The binder covers a patch of helices, strands and loops on UPF0303 protein EBL_c07310 from Enterobacteriaceae, where charged side chains mingle with aromatic rings and backbone groups. All structures and binding changes here are computed, not measured.

Target: MTPEQPTLEQQIALCDAQRQRTWLSHFDNHDAWALGNTLYQAAREAGYPMAIDITVNRVCLFSALLPGASGENIDWVRRKRNLVELLGISSWEAGLMLEQRQTTLEARYGVSCRDFAPYGGSYPLQLTGCGIIGTVTVSGAPQRDDHNLVVRTLWAAAGQPLSQWQPVPAR

Starting design, a 69-residue minibinder: SEEEENVALFRRLLPILEGFGDPSADDAIFLIEEYLRAQAGETKEPDNAPTAETVMRAARIALERHAQR

In silico complex, binder last:
Amino acid sequence: MTPEQPTLEQQIALCDAQRQRTWLSHFDNHDAWALGNTLYQAAREAGYPMAIDITVNRVCLFSALLPGASGENIDWVRRKRNLVELLGISSWEAGLMLEQRQTTLEARYGVSCRDFAPYGGSYPLQLTGCGIIGTVTVSGAPQRDDHNLVVRTLWAAAGQPLSQWQPVPAR
Amino acid sequence: SEEEENVALFRRLLPILEGFGDPSADDAIFLIEEYLRAQAGETKEPDNAPTAETVMRAARIALERHAQR
Repeated sequence: MTPEQPTLEQQIALCDAQRQRTWLSHFDNHDAWALGNTLYQAAREAGYPMAIDITVNRVCLFSALLPGASGENIDWVRRKRNLVELLGISSWEAGLMLEQRQTTLEARYGVSCRDFAPYGGSYPLQLTGCGIIGTVTVSGAPQRDDHNLVVRTLWAAAGQPLSQWQPVPAR
Repeated sequence: SEEEENVALFRRLLPILEGFGDPSADDAIFLIEEYLRAQAGETKEPDNAPTAETVMRAARIALERHAQR
């Protein structure tokens, strides 16, 4: 028994805190290339067979597949991205929210799980002064690791100190 | 095991839900299939799968909607 395991409410609050700290002051096509390469190298070092996507205003600015990734991972990227575009929260947080509200995507939002996926790995790309301009999405590691990789990378890109980085816990 | 029990249950639910002809059952069917593929090791992201609880919730919603037709 782990009574210190964070509650669902606490886990959602951590996701909200992540969103508050991951606003970028600038993001252009050069930044997408730099962020994508940072993700690629981190995935390569971890040995993840990962698909990586950075999409801004529904235009792909970066796409890469590490060895072992395939069309299945690209489809997961699409479905996770769709959910972030719909809800404006990470696909990991969306999964927690559905659990908290005891509902499903179809029941609550009228969308199909064929095209929307509430599993970690997609995150809103947030630009100060503009709002959400796109998504950063990966698929290929366990979903918690997918989520934490994306968010930690954006945390650093936002200039936040890594000493304050806190990964989401196991669900 | 609980996982084996869930697999057996969901395999029995699948043809029942498929027989409804109700579009709202489509998502429950899809979630069952995702669960079963993950349990069989047939996916690149095996933990990108619904929990048994999520599958049960979707199935209950589909059953309730069908019962009201």

Every replacement is in the binder, and each candidate is built from and compared with the running best, initially the starting design.

Problem: Binder D47 hydrogen-bonds to target Q143, R57 to Q102, E53 lies near E99, and I61 grazes T104 and A107. What do D47V, E53L, R57S and I61T do?

Solution: They are predicted to destabilize the complex. The binder shifts and V47 settles against target G140 to P142. Losing those hydrogen bonds may contribute.

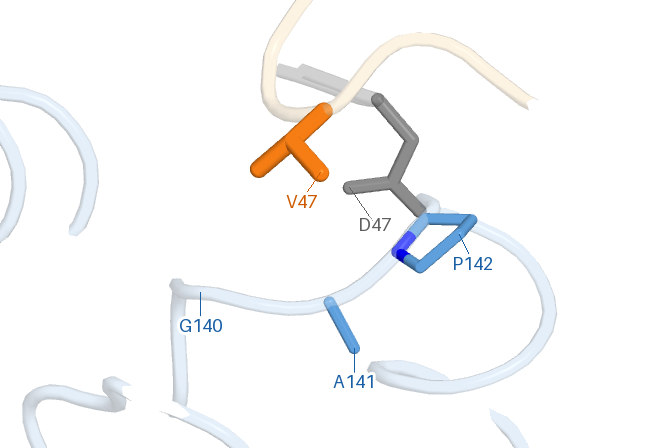
D47V by target G140, A141 and P142, with the old binder overlaid on the new pose (old side chain gray, new orange, target residues blue). Each close-up shows one of several predicted models, with close polar atoms joined by dashes; only those that persist from model to model count as bonds in the text.

Problem: Binder T43 hydrogen-bonds to target E72, and E53 faces the like-charged E99. What follows from T43I and E53V?

Solution: Predicted binding is essentially unchanged. I43 only brushes E72 and V53 makes no lasting contact, so both original interactions may be minor, or their effects may cancel.

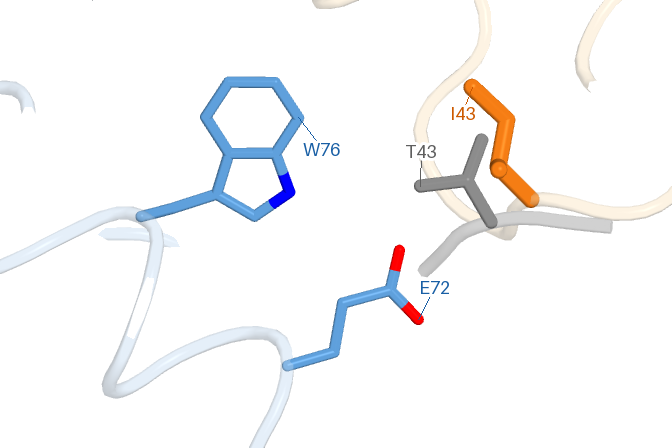
T43I with target E72 and W76.

Problem: Binder E34 forms a salt bridge with target R79. How does E34F fare?

Solution: It is expected to be a much weaker binder, and no reliable pose emerges. A bulky, uncharged ring probably suits this spot less than a carboxylate.

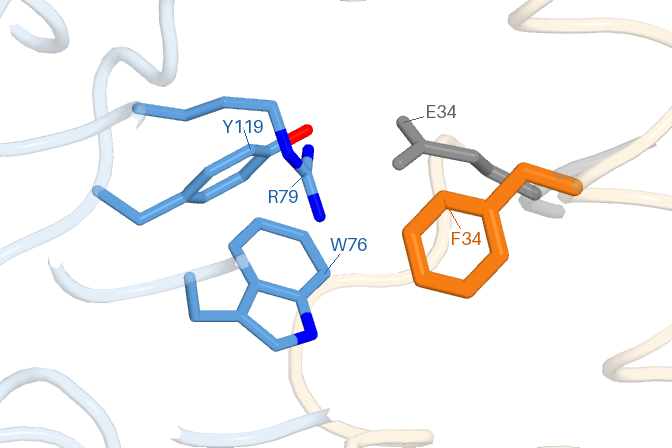
E34F with target W76, R79 and Y119.

Problem: Binder E45 pairs with target K80 and hydrogen-bonds to S139 and G140, while E34, T43 and D47 meet R79, E72 and Q143, respectively. What about E34N, T43S, E45G and D47E?

Solution: Predicted binding is reduced. The pose shifts and E47 inherits the contacts of E45, suggesting that this site attracts a carboxylate. The lost R79 bridge may be part of the cost.

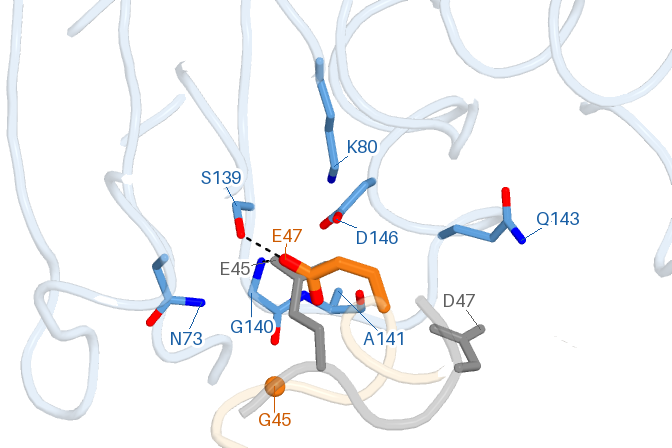
D47E and E45G with target K80, S139 and G140.

Problem: Binder F30 rests against target R79, C113 and R114, A58 grazes T104, and E45 and D47 engage K80 and Q143. What happens with F30H, E45Q, D47A and A58L?

Solution: The set is predicted to impair binding severely, leaving no trustworthy pose. Removing both loop carboxylates may deprive K80 of a partner, though no replacement is isolated.

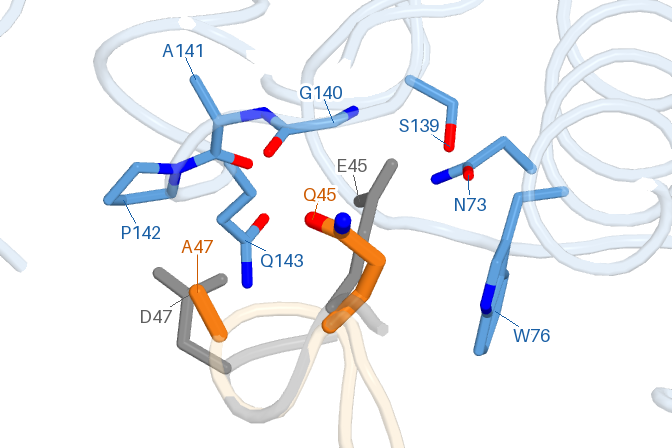
E45Q and D47A near target W76, S139 and Q143, with the variant overlaid on the earlier pose.

Problem: Binder T54, in helix 3, has no lasting target contact. What does T54E bring?

Solution: It is predicted to stabilize the complex and becomes the running best. E54 hydrogen-bonds to target Y119, while binder P23 and S24 engage E106. The added negative charge, near target R171, may help.

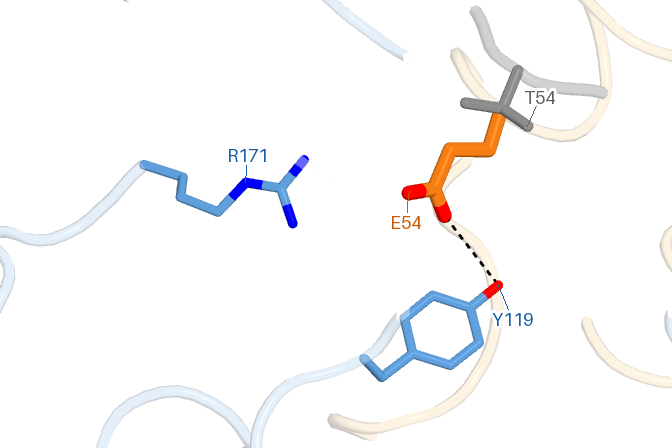
T54E with target Y119 and R171.

Problem: Binder I61 now lies against target T103 and A107. What is the effect of I61A?

Solution: Predicted binding is sharply reduced. A61 loses touch with the target, and binder P23, S24 and D27 lose contacts with E106. The larger hydrophobic side chain probably helps seat both helices.

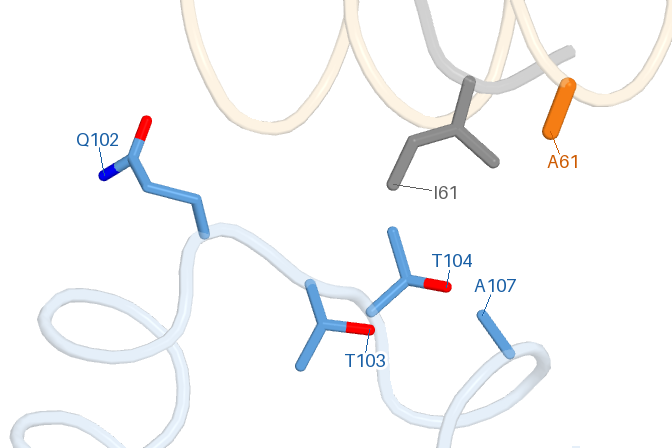
I61A with target T103 and A107.

Problem: Binder F30 touches target R79, C113 and R114, and N48 touches W76. How do F30I and N48G fare?

Solution: This candidate is expected to be a stronger binder and is carried forward. I30 retains C113 and R114, G48 makes only glancing contacts, and binder E45 regains its bridge to K80. Glycine may let the loop settle, but either replacement could be responsible.

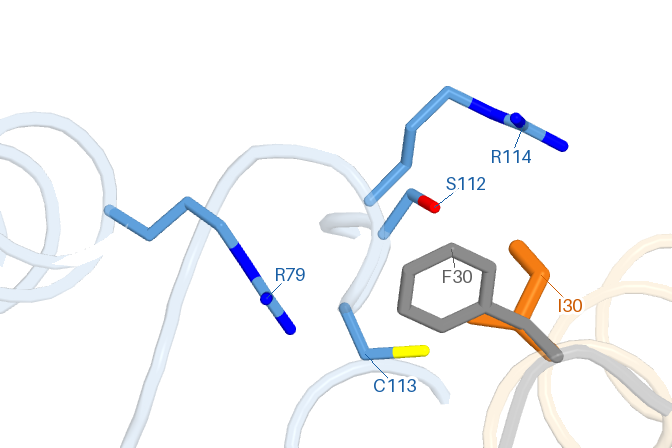
F30I with target R79, C113 and R114.

Problem: Binder R37 forms a salt bridge with target E72. Does R37K matter?

Solution: Predicted binding stays about level, and R37 is retained. Lysine makes the same bridge, so either positive side chain seems to serve.

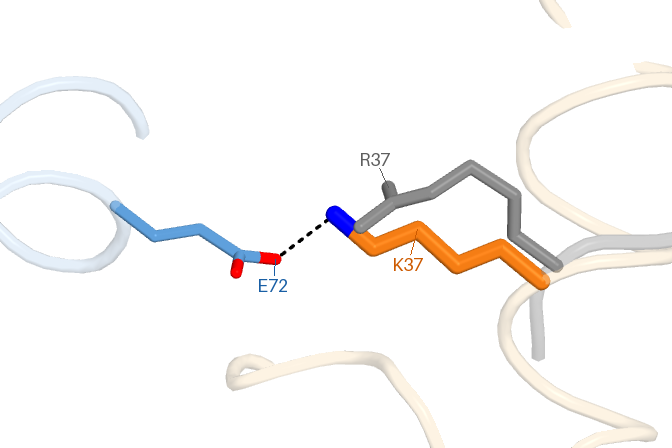
R37K with target E72.

Problem: Binder S24 hydrogen-bonds to target E106, P50 and E54 skim Y119, and E53 sits near E99. What do S24P, P50Y, E53W and E54D do?

Solution: Together they are predicted to impair binding. Y50 reaches target W76, but W53 and D54 find no stable partner. P24 cannot donate a hydrogen bond to E106, one possible cost.

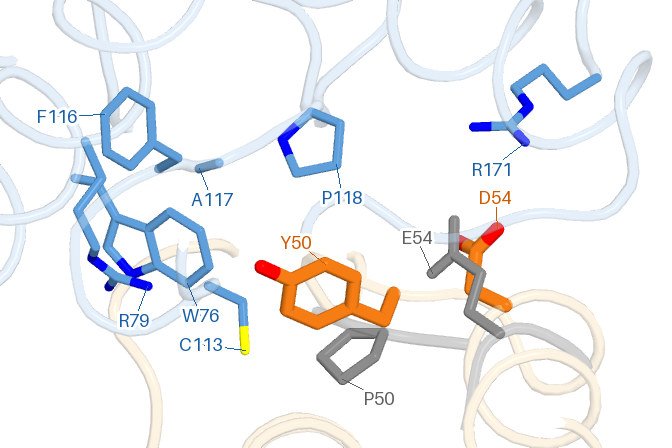
P50Y and E54D with target W76, P118 and R171.

Problem: Binder E45 bonds to target K80 and S139, A49 brushes Y119, and I29 and E33 have no lasting target contacts. What comes of I29A, E33K, E45A and A49V?

Solution: Predicted binding is improved, giving a new running best. A45 rests against target E72, and binder D47 takes over K80 and S139. One acid may suit this site beside target D146 better than two, though the other replacements could contribute.

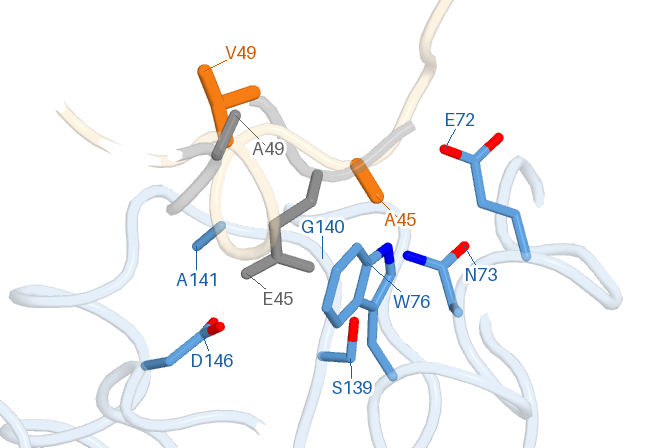
E45A and A49V with target E72, S139 and D146.

Problem: Binder E34 now only grazes target W76, while R37 pairs with E72. What about E34K and R37H?

Solution: The pair is predicted to destabilize the complex greatly. K34 brings positive charge near target R79, and H37 loses the E72 bridge. Both probably spoil the charge match.

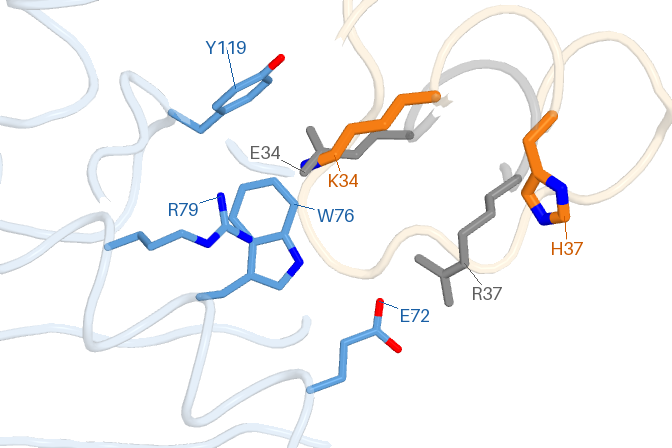
E34K and R37H with target E72, W76 and R79.

Problem: Binder D47 bonds to target K80, S139 and the backbone of G140 and A141. How does D47G fare?

Solution: A weaker binder is expected. G47 keeps only faint contacts, and binder P46 slips off G140 and A141. The carboxylate likely anchors this loop.

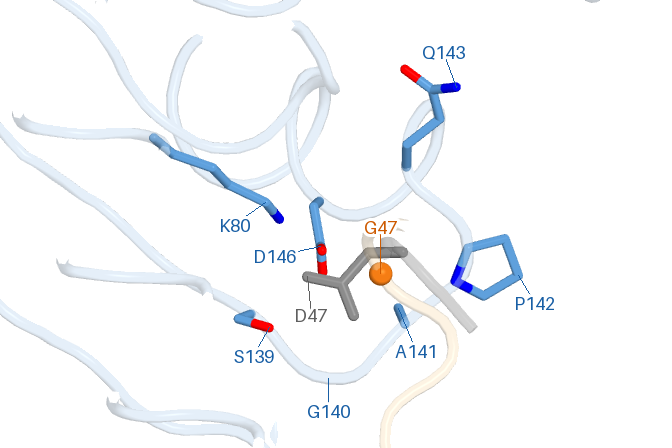
D47G with target K80, S139, G140 and A141.

Problem: Binder R57 lies along target Q102 and hydrogen-bonds to the T103 backbone. What does R57W do?

Solution: Predicted binding is reduced. W57 leans against target E99 and Q102 without that bond, and the distant contacts with E72 are lost. A long, flexible donor seems to fit better.

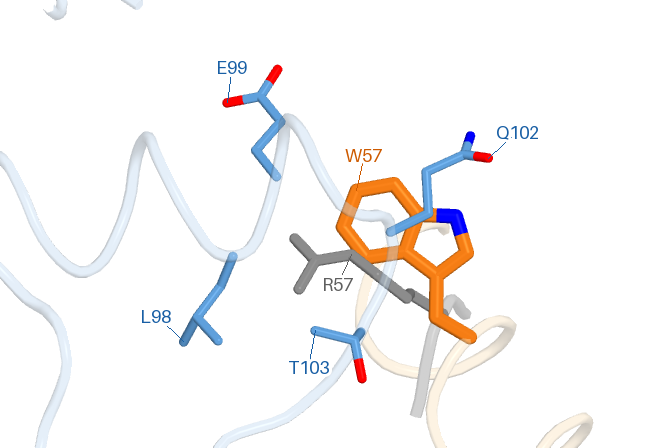
R57W with target E99, Q102 and T103.

Problem: Binder P23 touches target E106, and P50 skims Y119. What follows from P23N and P50M?

Solution: They are predicted to impair binding greatly. Both new residues still meet those partners, and binder D47 loses some contacts, which hardly explains so large a drop. The prolines may help hold the binder's shape.

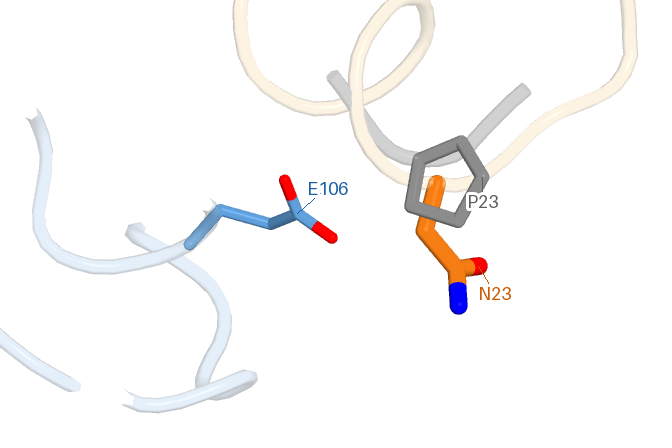
P23N with target E106.

Problem: Binder E54 hydrogen-bonds to target Y119. What is the effect of E54D?

Solution: Predicted binding is about the same, and E54 stays. D54 only brushes target Y119 and R171, suggesting that the charge matters more than the hydrogen bond.

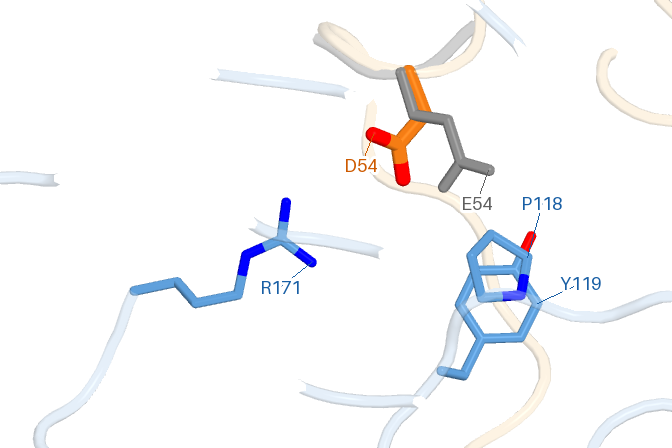
E54D with target Y119 and R171.

The overall best carries I29A, F30I, E33K, E45A, N48G, A49V and T54E, and is expected to be a much stronger binder than the starting design.

Final design: SEEEENVALFRRLLPILEGFGDPSADDAAILIKEYLRAQAGETKAPDGVPTAEEVMRAARIALERHAQR

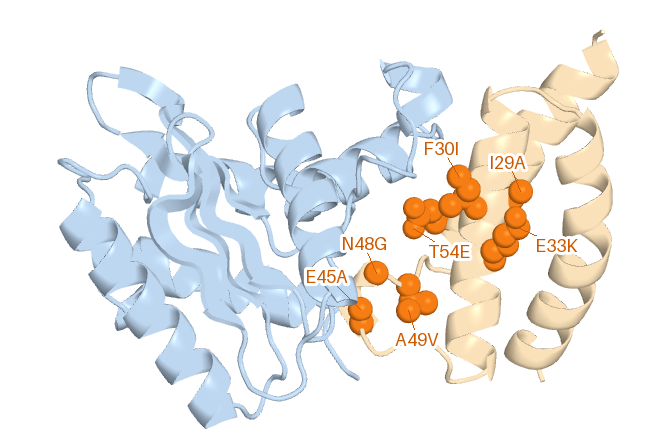
The final complex, with the target pale blue, the binder pale orange and side chains that differ from the start as orange spheres.

The predictions favor a loop carboxylate at binder position 47 to meet target K80, S139 and G140. In helix 3, they favor an acid at 54 near target Y119 and R171, arginine at 57 for the T103 backbone, and a sizeable hydrophobic residue at 61 against T103.

In helix 2, the favored designs put isoleucine at 30 against target C113 and R114, an acid at 34, and arginine or lysine at 37 for E72. Binder D27 bonds to target S112 and C113, while S24 and R65 engage E106, though none of these three is tested alone.

The predictions argue against phenylalanine at 34, glycine at 47, tryptophan at 57 and alanine at 61. On the weaker evidence of combined replacements, they also discourage positive charge near target R79 and replacing the prolines at binder positions 23 and 50.